# A nanobody against the S4 domain protein YaaA

Our target is the S4 domain-containing protein YaaA, from the Terrabacteria group.

Target sequence: MEKITTEYITLQQFLKFSGIAQTGGEAKIFVKEKEIYVNDEKENRRGRKLYPGDKVKVDGKTFEVL

Starting nanobody, numbered sequentially along the chain: EVQLAESGGGLVEPGGSLRLSCAASGRFRRILTMGWGRQAPGKQRELVATINSGGTTNYVDSVKGRFTISRDNAKNTVYLQMNSLKPEDTAVYYCNALWEVSPDTEAFSWGQGTQVTVSS

Co-folded model of the target and the binder:
Amino acid sequence: MEKITTEYITLQQFLKFSGIAQTGGEAKIFVKEKEIYVNDEKENRRGRKLYPGDKVKVDGKTFEVL
Amino acid sequence: EVQLAESGGGLVEPGGSLRLSCAASGRFRRILTMGWGRQAPGKQRELVATINSGGTTNYVDSVKGRFTISRDNAKNTVYLQMNSLKPEDTAVYYCNALWEVSPDTEAFSWGQGTQVTVSS
Repeated sequence: MEKITTEYITLQQFLKFSGIAQTGGEAKIFVKEKEIYVNDEKENRRGRKLYPGDKVKVDGKTFEVL
Repeated sequence: EVQLAESGGGLVEPGGSLRLSCAASGRFRRILTMGWGRQAPGKQRELVATINSGGTTNYVDSVKGRFTISRDNAKNTVYLQMNSLKPEDTAVYYCNALWEVSPDTEAFSWGQGTQVTVSS
């Protein structure tokens, strides 16, 4: 099929959607201050692209992008 | 897992209104947050509005006062009332859900999108 869906959401968008961050400003701070892992690697970039299959770990919780 | 079905997109003149709907179905323990994102041609996807299970809402600044998100928990359905539409609102709108897999694990999903075109 020729239709292409958007393949990602950024870490900042995810943090805001999940309620971990309330604003973009909080997300900017949180990626630097919290221990955030994407696919078991520490991540400190709020623009990190998250694709289906990626896993985010933050605040003791695992979030799966599906 | 969750399937998300968006509806309500279309072509509308500036100043007009549209109401988007998205129903969640499938296997899940519960849906925590539902919301809408959008992606305009040549731009990054952005979050537009979210609503959690308790009814707390959040909006991107560019839509505050014009868009209203609401949720029917019994139907697992989220709505986006879009008023005073502008050409800048033209985008594919994606329904988003954060849902519980287990006490320690949540999942994030989005739908295939519905086109909203605001054109004079």

Every structure and outcome here is a computed prediction, and none has been checked by experiment.

## CDR3 between the target's helix and strand

We begin with L98I, which is predicted to make binding weaker. The binder's Leu98, in CDR3, touches Phe17 and Ser18 on the target's helix and Phe63 on its strand. Isoleucine keeps the helix contacts but misses Phe63, and the framework's Leu47 loses touch with the target's Gln13. Isoleucine is just as greasy as leucine but branches closer to the backbone, so shape probably matters here. The starting design remains the current lead.

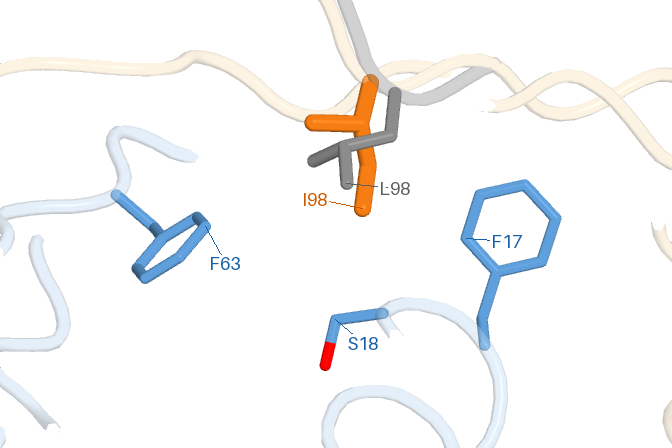
L98I beside the target's Phe17, Ser18 and Phe63, with the old side chain gray, the new one orange and target residues blue. Throughout, dashed lines are the polar contacts of just the one model drawn; the text counts only contacts that most of the models share.

Next, the P103Y mutant is set against the current lead, and its predicted binding is indistinguishable. The binder's Pro103 only grazes the target's Lys61, and tyrosine finds no lasting partner. Nearby, the binder's Asp104 loses a backbone hydrogen bond to the target's Thr62, while its Ala107 gains contact with Glu64. A large ring seems to offer little this far from the target, and we keep proline.

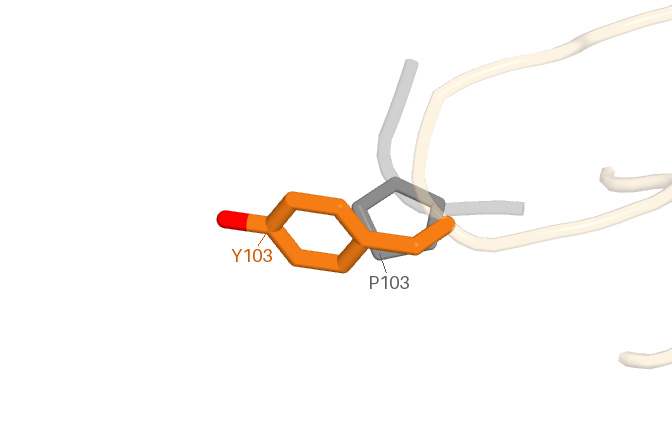
P103Y, with no target residue near enough to be drawn.

The binder with L98F is expected to bind less avidly than the current lead. Leucine's contacts with the target's Phe17, Ser18 and Phe63 give way to a complex that cannot be modelled with confidence. An aromatic ring might seem a natural partner for two phenylalanines, but it may fit this space less well than leucine does.

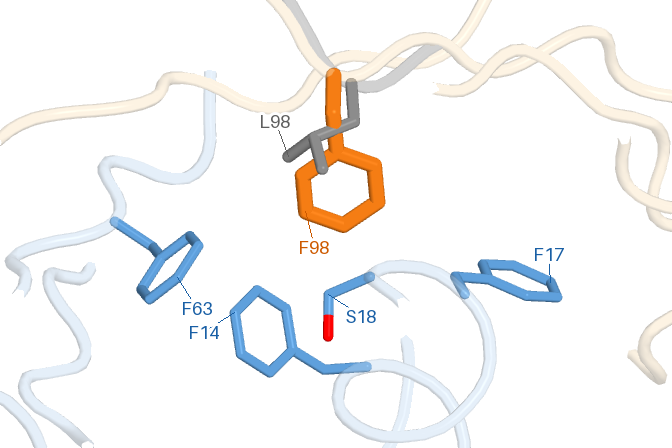
L98F among the target's Phe14, Phe17, Ser18 and Phe63.

## The CDR3 edge along the target's strand

Adding E106W should weaken binding, according to the prediction. The binder's Glu106 forms a salt bridge with the target's Lys61, rests against Phe63, and pairs its backbone with Thr62 and Glu64, as neighbouring strands do in a sheet. With tryptophan, no reliable binding geometry emerges. The substitution removes a charge and adds a bulky double ring, and this mutant alone cannot tell us which matters.

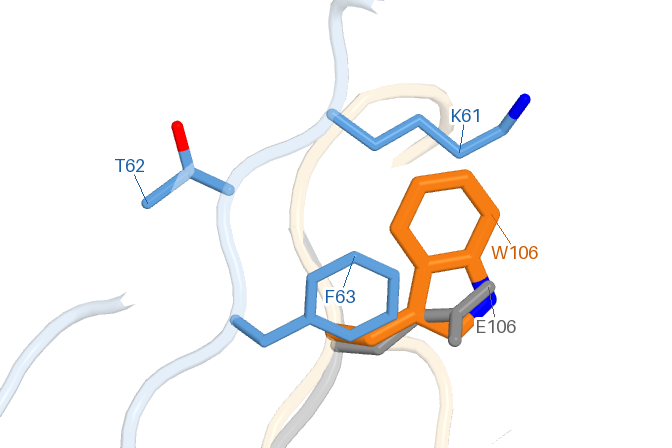
E106W next to the target's Lys61, Thr62 and Phe63.

Now take M34F, D104Q and F108N together: predicted binding is far inferior to the current lead's. The binder's Met34, in CDR1, only brushes the target's Phe17, and its Asp104 bonds to Thr62 through the backbone. Its Phe108 does more, touching the target's Ile9 and Phe17 and hydrogen bonding by backbone to Glu64 and Leu66. The mutant's placement is uncertain. Putting a small polar asparagine into a hydrophobic site is a plausible cause, though we cannot separate the three substitutions.

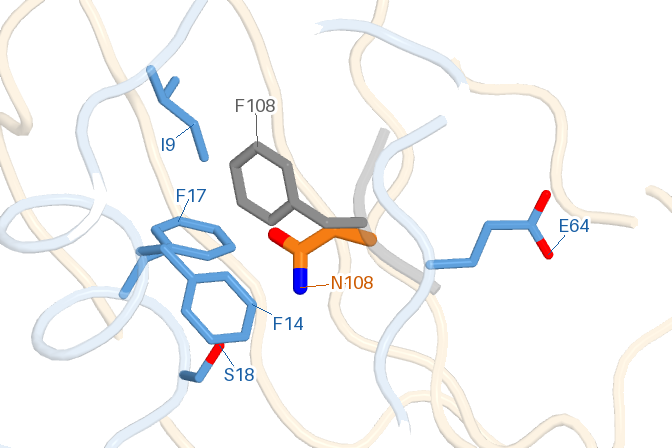
F108N with the target's Ile9, Phe14, Phe17, Ser18 and Glu64.

A binder carrying D104T and E106L is predicted to hold the target less avidly. Both original residues pair with the target's strand, and the mutant gives no trustworthy model of that pairing. Two negative charges disappear near the target's Lys61, which may contribute, but the side-chain shapes change too. We still have our starting design.

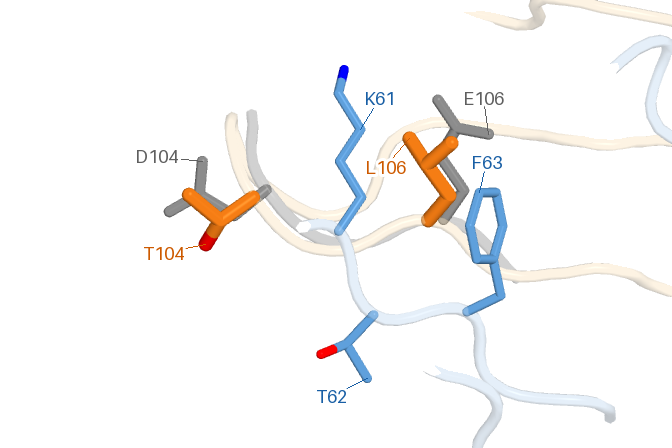
E106L and D104T near the target's Lys61, Thr62 and Phe63.

## CDR1 and CDR3 around the target's Phe17

Adding T33R and E106Y should leave predicted binding about the same. In CDR1, the binder's Thr33 rests on the target's Phe17, whereas arginine hydrogen bonds to that residue's backbone and reaches Gly19. Tyr106 gives up the salt bridge but lies against the target's Lys61 and Phe63 with the backbone pairing intact, so an acid is apparently not essential here. Meanwhile, the binder's Leu47, Leu98 and Thr105 lose contact with Gln13, Phe17 and Glu64, respectively. Gains and losses may cancel, and the current lead stays.

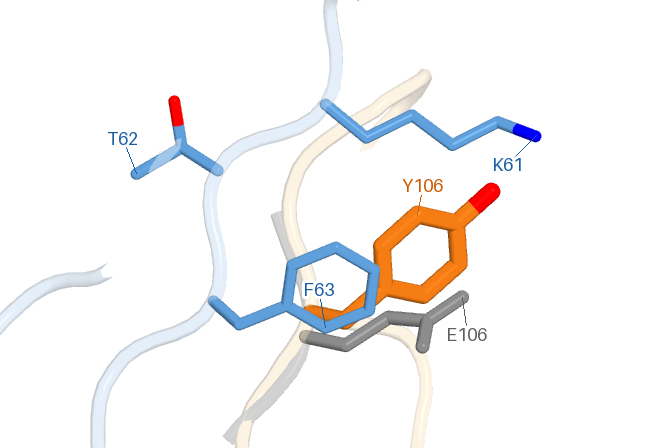
E106Y alongside the target's Lys61, Thr62 and Phe63.

The N96G mutant, set against the current lead, shows superior predicted binding. The binder's Asn96, at the base of CDR3, leans on the target's Phe17, which glycine hardly touches. Farther away, the binder's Ser109 and Trp110 gain hydrogen bonds to the target backbone at Leu66 and Tyr8. Trp110 also loses its packing against Tyr8 and Pro52, and Leu98 leaves Phe63. Glycine may let the loop settle differently, although the contacts give no clear explanation. N96G becomes the current lead.

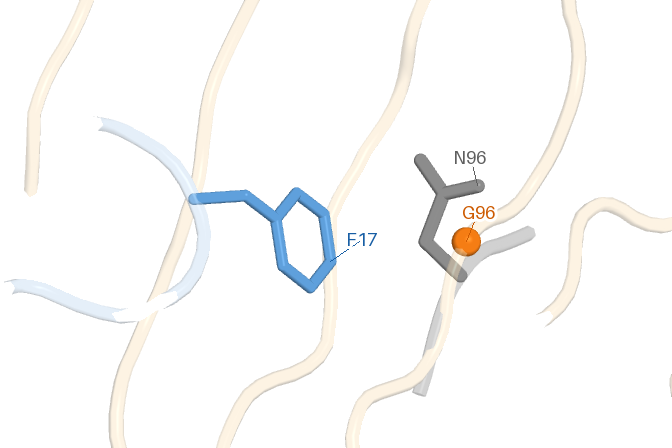
N96G beside the target's Phe17.

With L98K and F108V added, the binder is expected to bind far less avidly. Its Leu98 was touching the target's Phe17 and Ser18, and its Phe108 was touching Ile9 and Phe17; now the complex has no dependable arrangement. Lysine brings a charge to a largely hydrophobic patch, and valine has much less reach than phenylalanine. Either or both could be responsible.

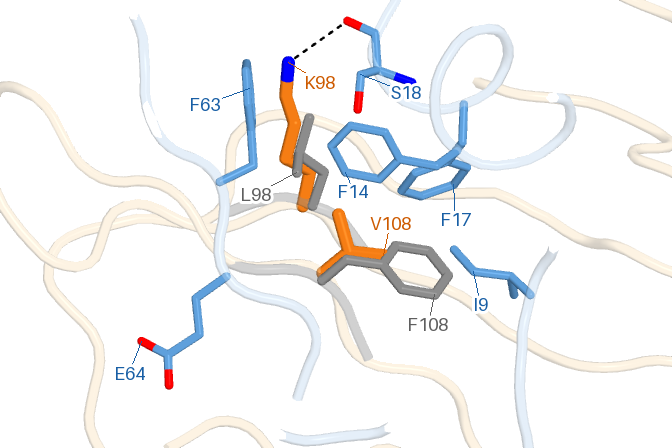
F108V and L98K with the target's Ile9, Phe14, Phe17, Ser18, Phe63 and Glu64.

Adding L98Y is likewise predicted to weaken binding. Tyrosine keeps leucine's contacts with the target's Phe17 and Ser18 and adds Phe14 and Phe63, while the binder's Ser109 loses its hydrogen bond to Leu66. Notice that touching more residues does not guarantee a better design. Taken with isoleucine and phenylalanine, this suggests that leucine's particular shape suits the site.

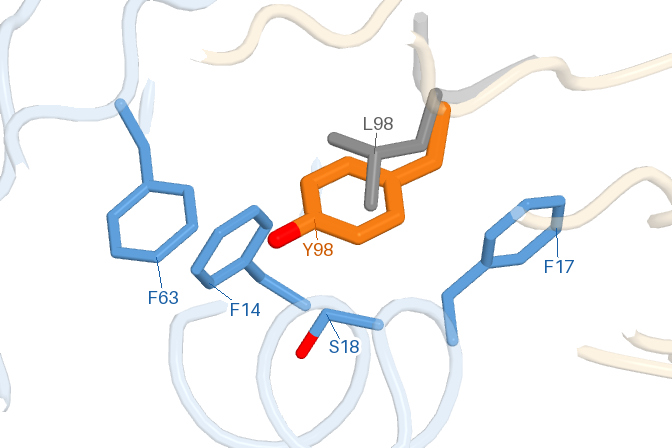
L98Y among the target's Phe14, Phe17, Ser18 and Phe63.

## The helix end and the C-terminal strand

We now meet T33R and E106Y again, this time alongside Gly96, and predicted binding is superior to the current lead's. Arg33 extends threonine's contact with the target's Phe17 to Ser18. Tyr106 again trades the salt bridge for packing against Lys61, retaining Phe63 and the backbone pairing; a flat ring can lie comfortably along lysine's hydrocarbon stem. The binder's Leu98 regains Phe63, though its Ser109 loses the bond to Leu66. The same pair made no clear difference earlier, so its value appears to depend on the surrounding loop. Both substitutions join the current lead.

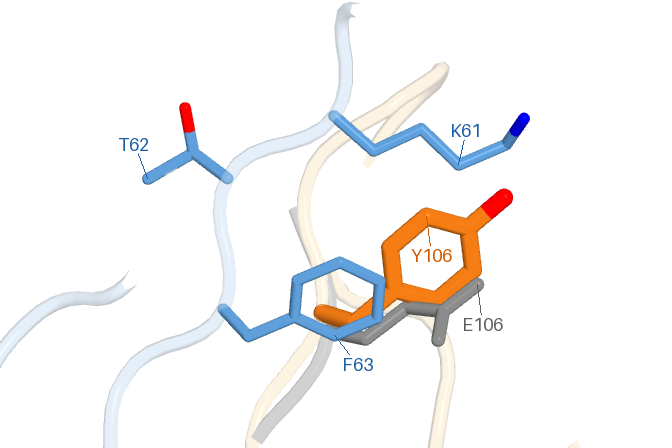
E106Y in the Gly96 background, with the target's Lys61, Thr62 and Phe63.

The binder with G96N, A107K and F108M is expected to bind more avidly than the current lead. Restoring Asn96 restores its contact with the target's Phe17. Where Ala107 touched only Leu66, lysine also lies along the target's Glu64 and forms a salt bridge with it. Flexible Met108 keeps the backbone bonds to Glu64 and Leu66 and the contact with Phe17, while exchanging Ile9 for Phe14 and Ser18.

The rest of the binder adjusts. Arg45 picks up the target's Ile9, Leu47 takes over from Arg45 in hydrogen bonding to Gln13, and Asn58 bonds to the backbone of Gln22. Arg33 and Leu98 both leave Phe17. Charge pairing and a different hydrophobic fit are plausible benefits, but no single substitution can claim the credit. We carry all three forward.

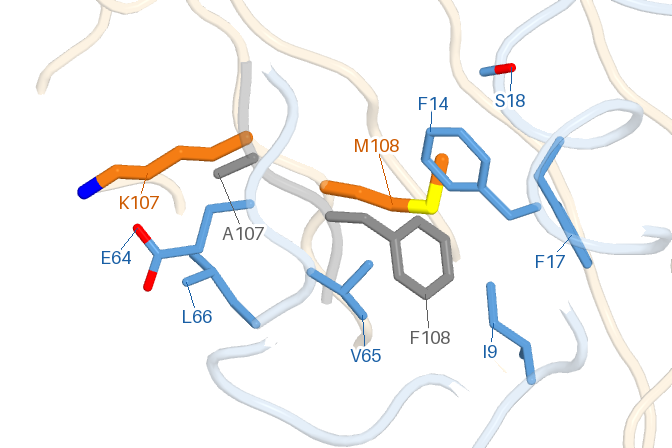
F108M and A107K with the target's Ile9, Phe14, Phe17, Ser18, Glu64, Val65 and Leu66.

Adding R33M should make binding weaker in the model. In the current lead, Arg33 touches the target's Ser18 and Gly19 and donates a hydrogen bond to the backbone of Ser18. Methionine preserves both contacts, but its side chain cannot donate that bond. This is a clean comparison, and it suggests that arginine's polar tip matters at the end of the helix, where backbone carbonyls are often available.

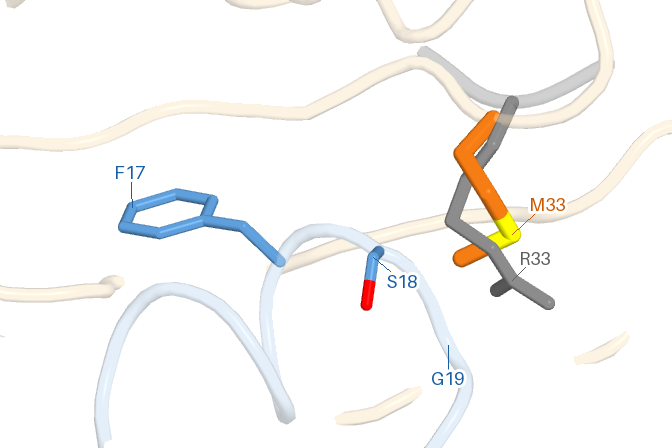
R33M beside the target's Phe17, Ser18 and Gly19.

## Side chains along CDR3 and the flanking contacts

The mutant with L98G and Y106V shows far inferior predicted binding. Glycine has nothing to replace leucine's contacts with the target's Ser18 and Phe63. Valine keeps the backbone pairing and Phe63 but falls short of Lys61, which the binder's Asp104 also stops touching. The framework contacts shift, and the binder's Trp99 and Ser109 gain Leu66, evidently without compensating. Backbone pairing seems insufficient when the side chains around it shrink.

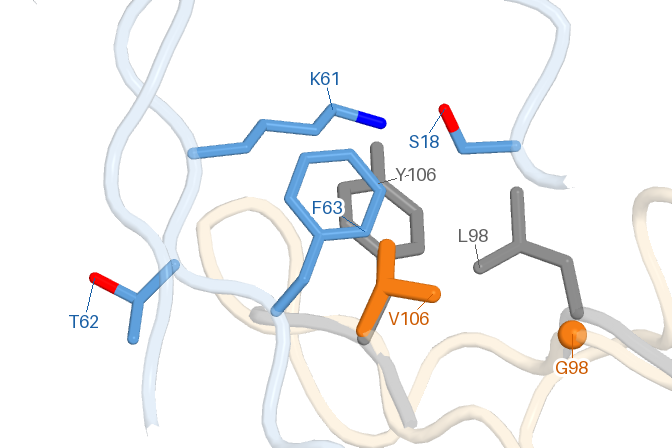
Y106V and L98G with the target's Ser18, Lys61, Thr62 and Phe63.

With Y106I and K107I, the binder is predicted to bind far less avidly than the current lead. Ile106 retains tyrosine's partners, but Ile107 touches only the target's Leu66, giving up both the packing and the salt bridge with Glu64. Elsewhere, the binder's Arg33 loses its bond to Ser18, Gln44 leaves Tyr8, and Thr50 leaves Phe17, while Pro103 and Ser109 gain contacts with Lys61 and Leu66. The missing charge pair is a likely contributor, although both substitutions may play a part.

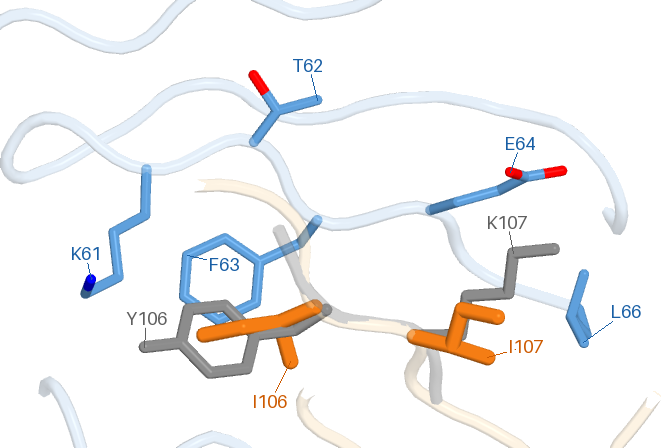
Y106I and K107I along the target's Lys61, Thr62, Phe63, Glu64 and Leu66.

Adding R33L, D104K and S109K is expected to weaken binding. Leu33 only skims the target's helix end and lacks arginine's hydrogen bond, echoing the methionine result. Lys104 keeps aspartate's contacts with the target's Lys61 and Thr62 but places like charges together. Lys109 settles against Leu66, which serine merely grazed. The binder's Arg45 and Trp99 gain contacts with Gln13 and Leu66, but Arg45 loses Ile9, and Leu47 loses Gln13 and Lys16. The missing bond at position 33 and charge repulsion could both contribute, and the current lead stands.

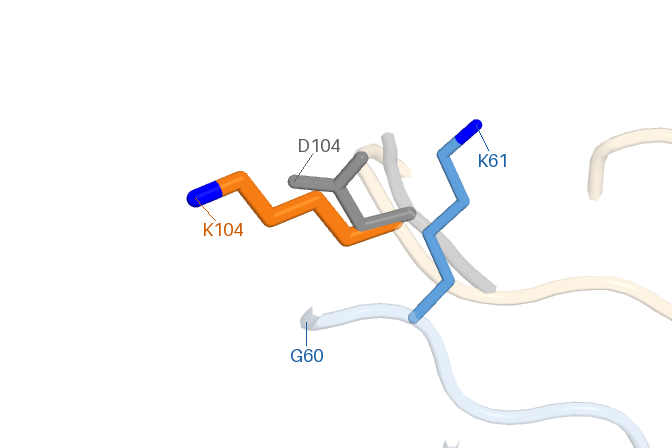
D104K near the target's Gly60 and Lys61.

## What YaaA wants from a binder

The best design overall carries T33R, E106Y, A107K and F108M, with position 96 back at asparagine. Its interface is modelled with confidence, and its predicted binding is far better than that of the starting nanobody.

Final sequence: EVQLAESGGGLVEPGGSLRLSCAASGRFRRILRMGWGRQAPGKQRELVATINSGGTTNYVDSVKGRFTISRDNAKNTVYLQMNSLKPEDTAVYYCNALWEVSPDTYKMSWGQGTQVTVSS

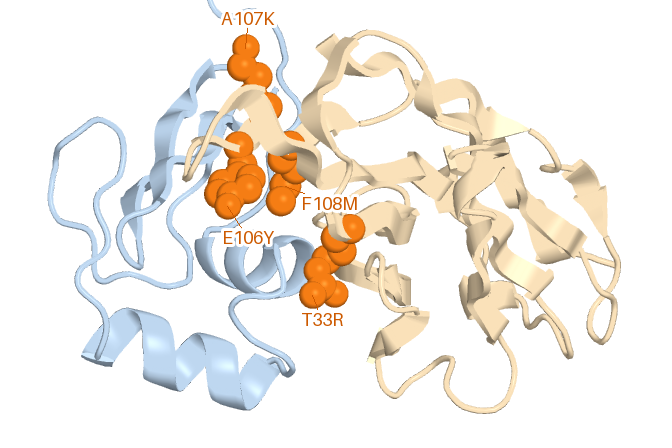
The whole final complex, with the target pale blue, the binder pale orange and side chains that differ from the start shown as orange spheres.

The predictions favor a CDR3 that pairs its backbone with the target's Thr62, Glu64 and Leu66 through binder positions 104, 106 and 108. Along that edge, they favor tyrosine at 106 against Lys61 and Phe63, lysine at 107 opposite Glu64, and a sizeable hydrophobic residue, here methionine, at 108. Those choices arrived in combinations, so their individual worth is uncertain.

On the helix, the target's Phe17 is the hub, covered by the binder's Leu47, Thr50, Asn96, Met108 and Trp110. The clearest single-position preferences are leucine at 98, between Ser18 and Phe63, and a long hydrogen bond donor, arginine, at 33. Position 96 accepts glycine or asparagine depending on its neighbours, and tyrosine at 103 offers no clear gain.

The predictions argue against isoleucine or aromatic rings at 98, tryptophan at 106, and purely hydrophobic side chains at 33. More tentatively, because these came with other substitutions, they disfavor lysine or glycine at 98, aliphatic residues at 106, small side chains at 108, and giving up the positive charge at 107.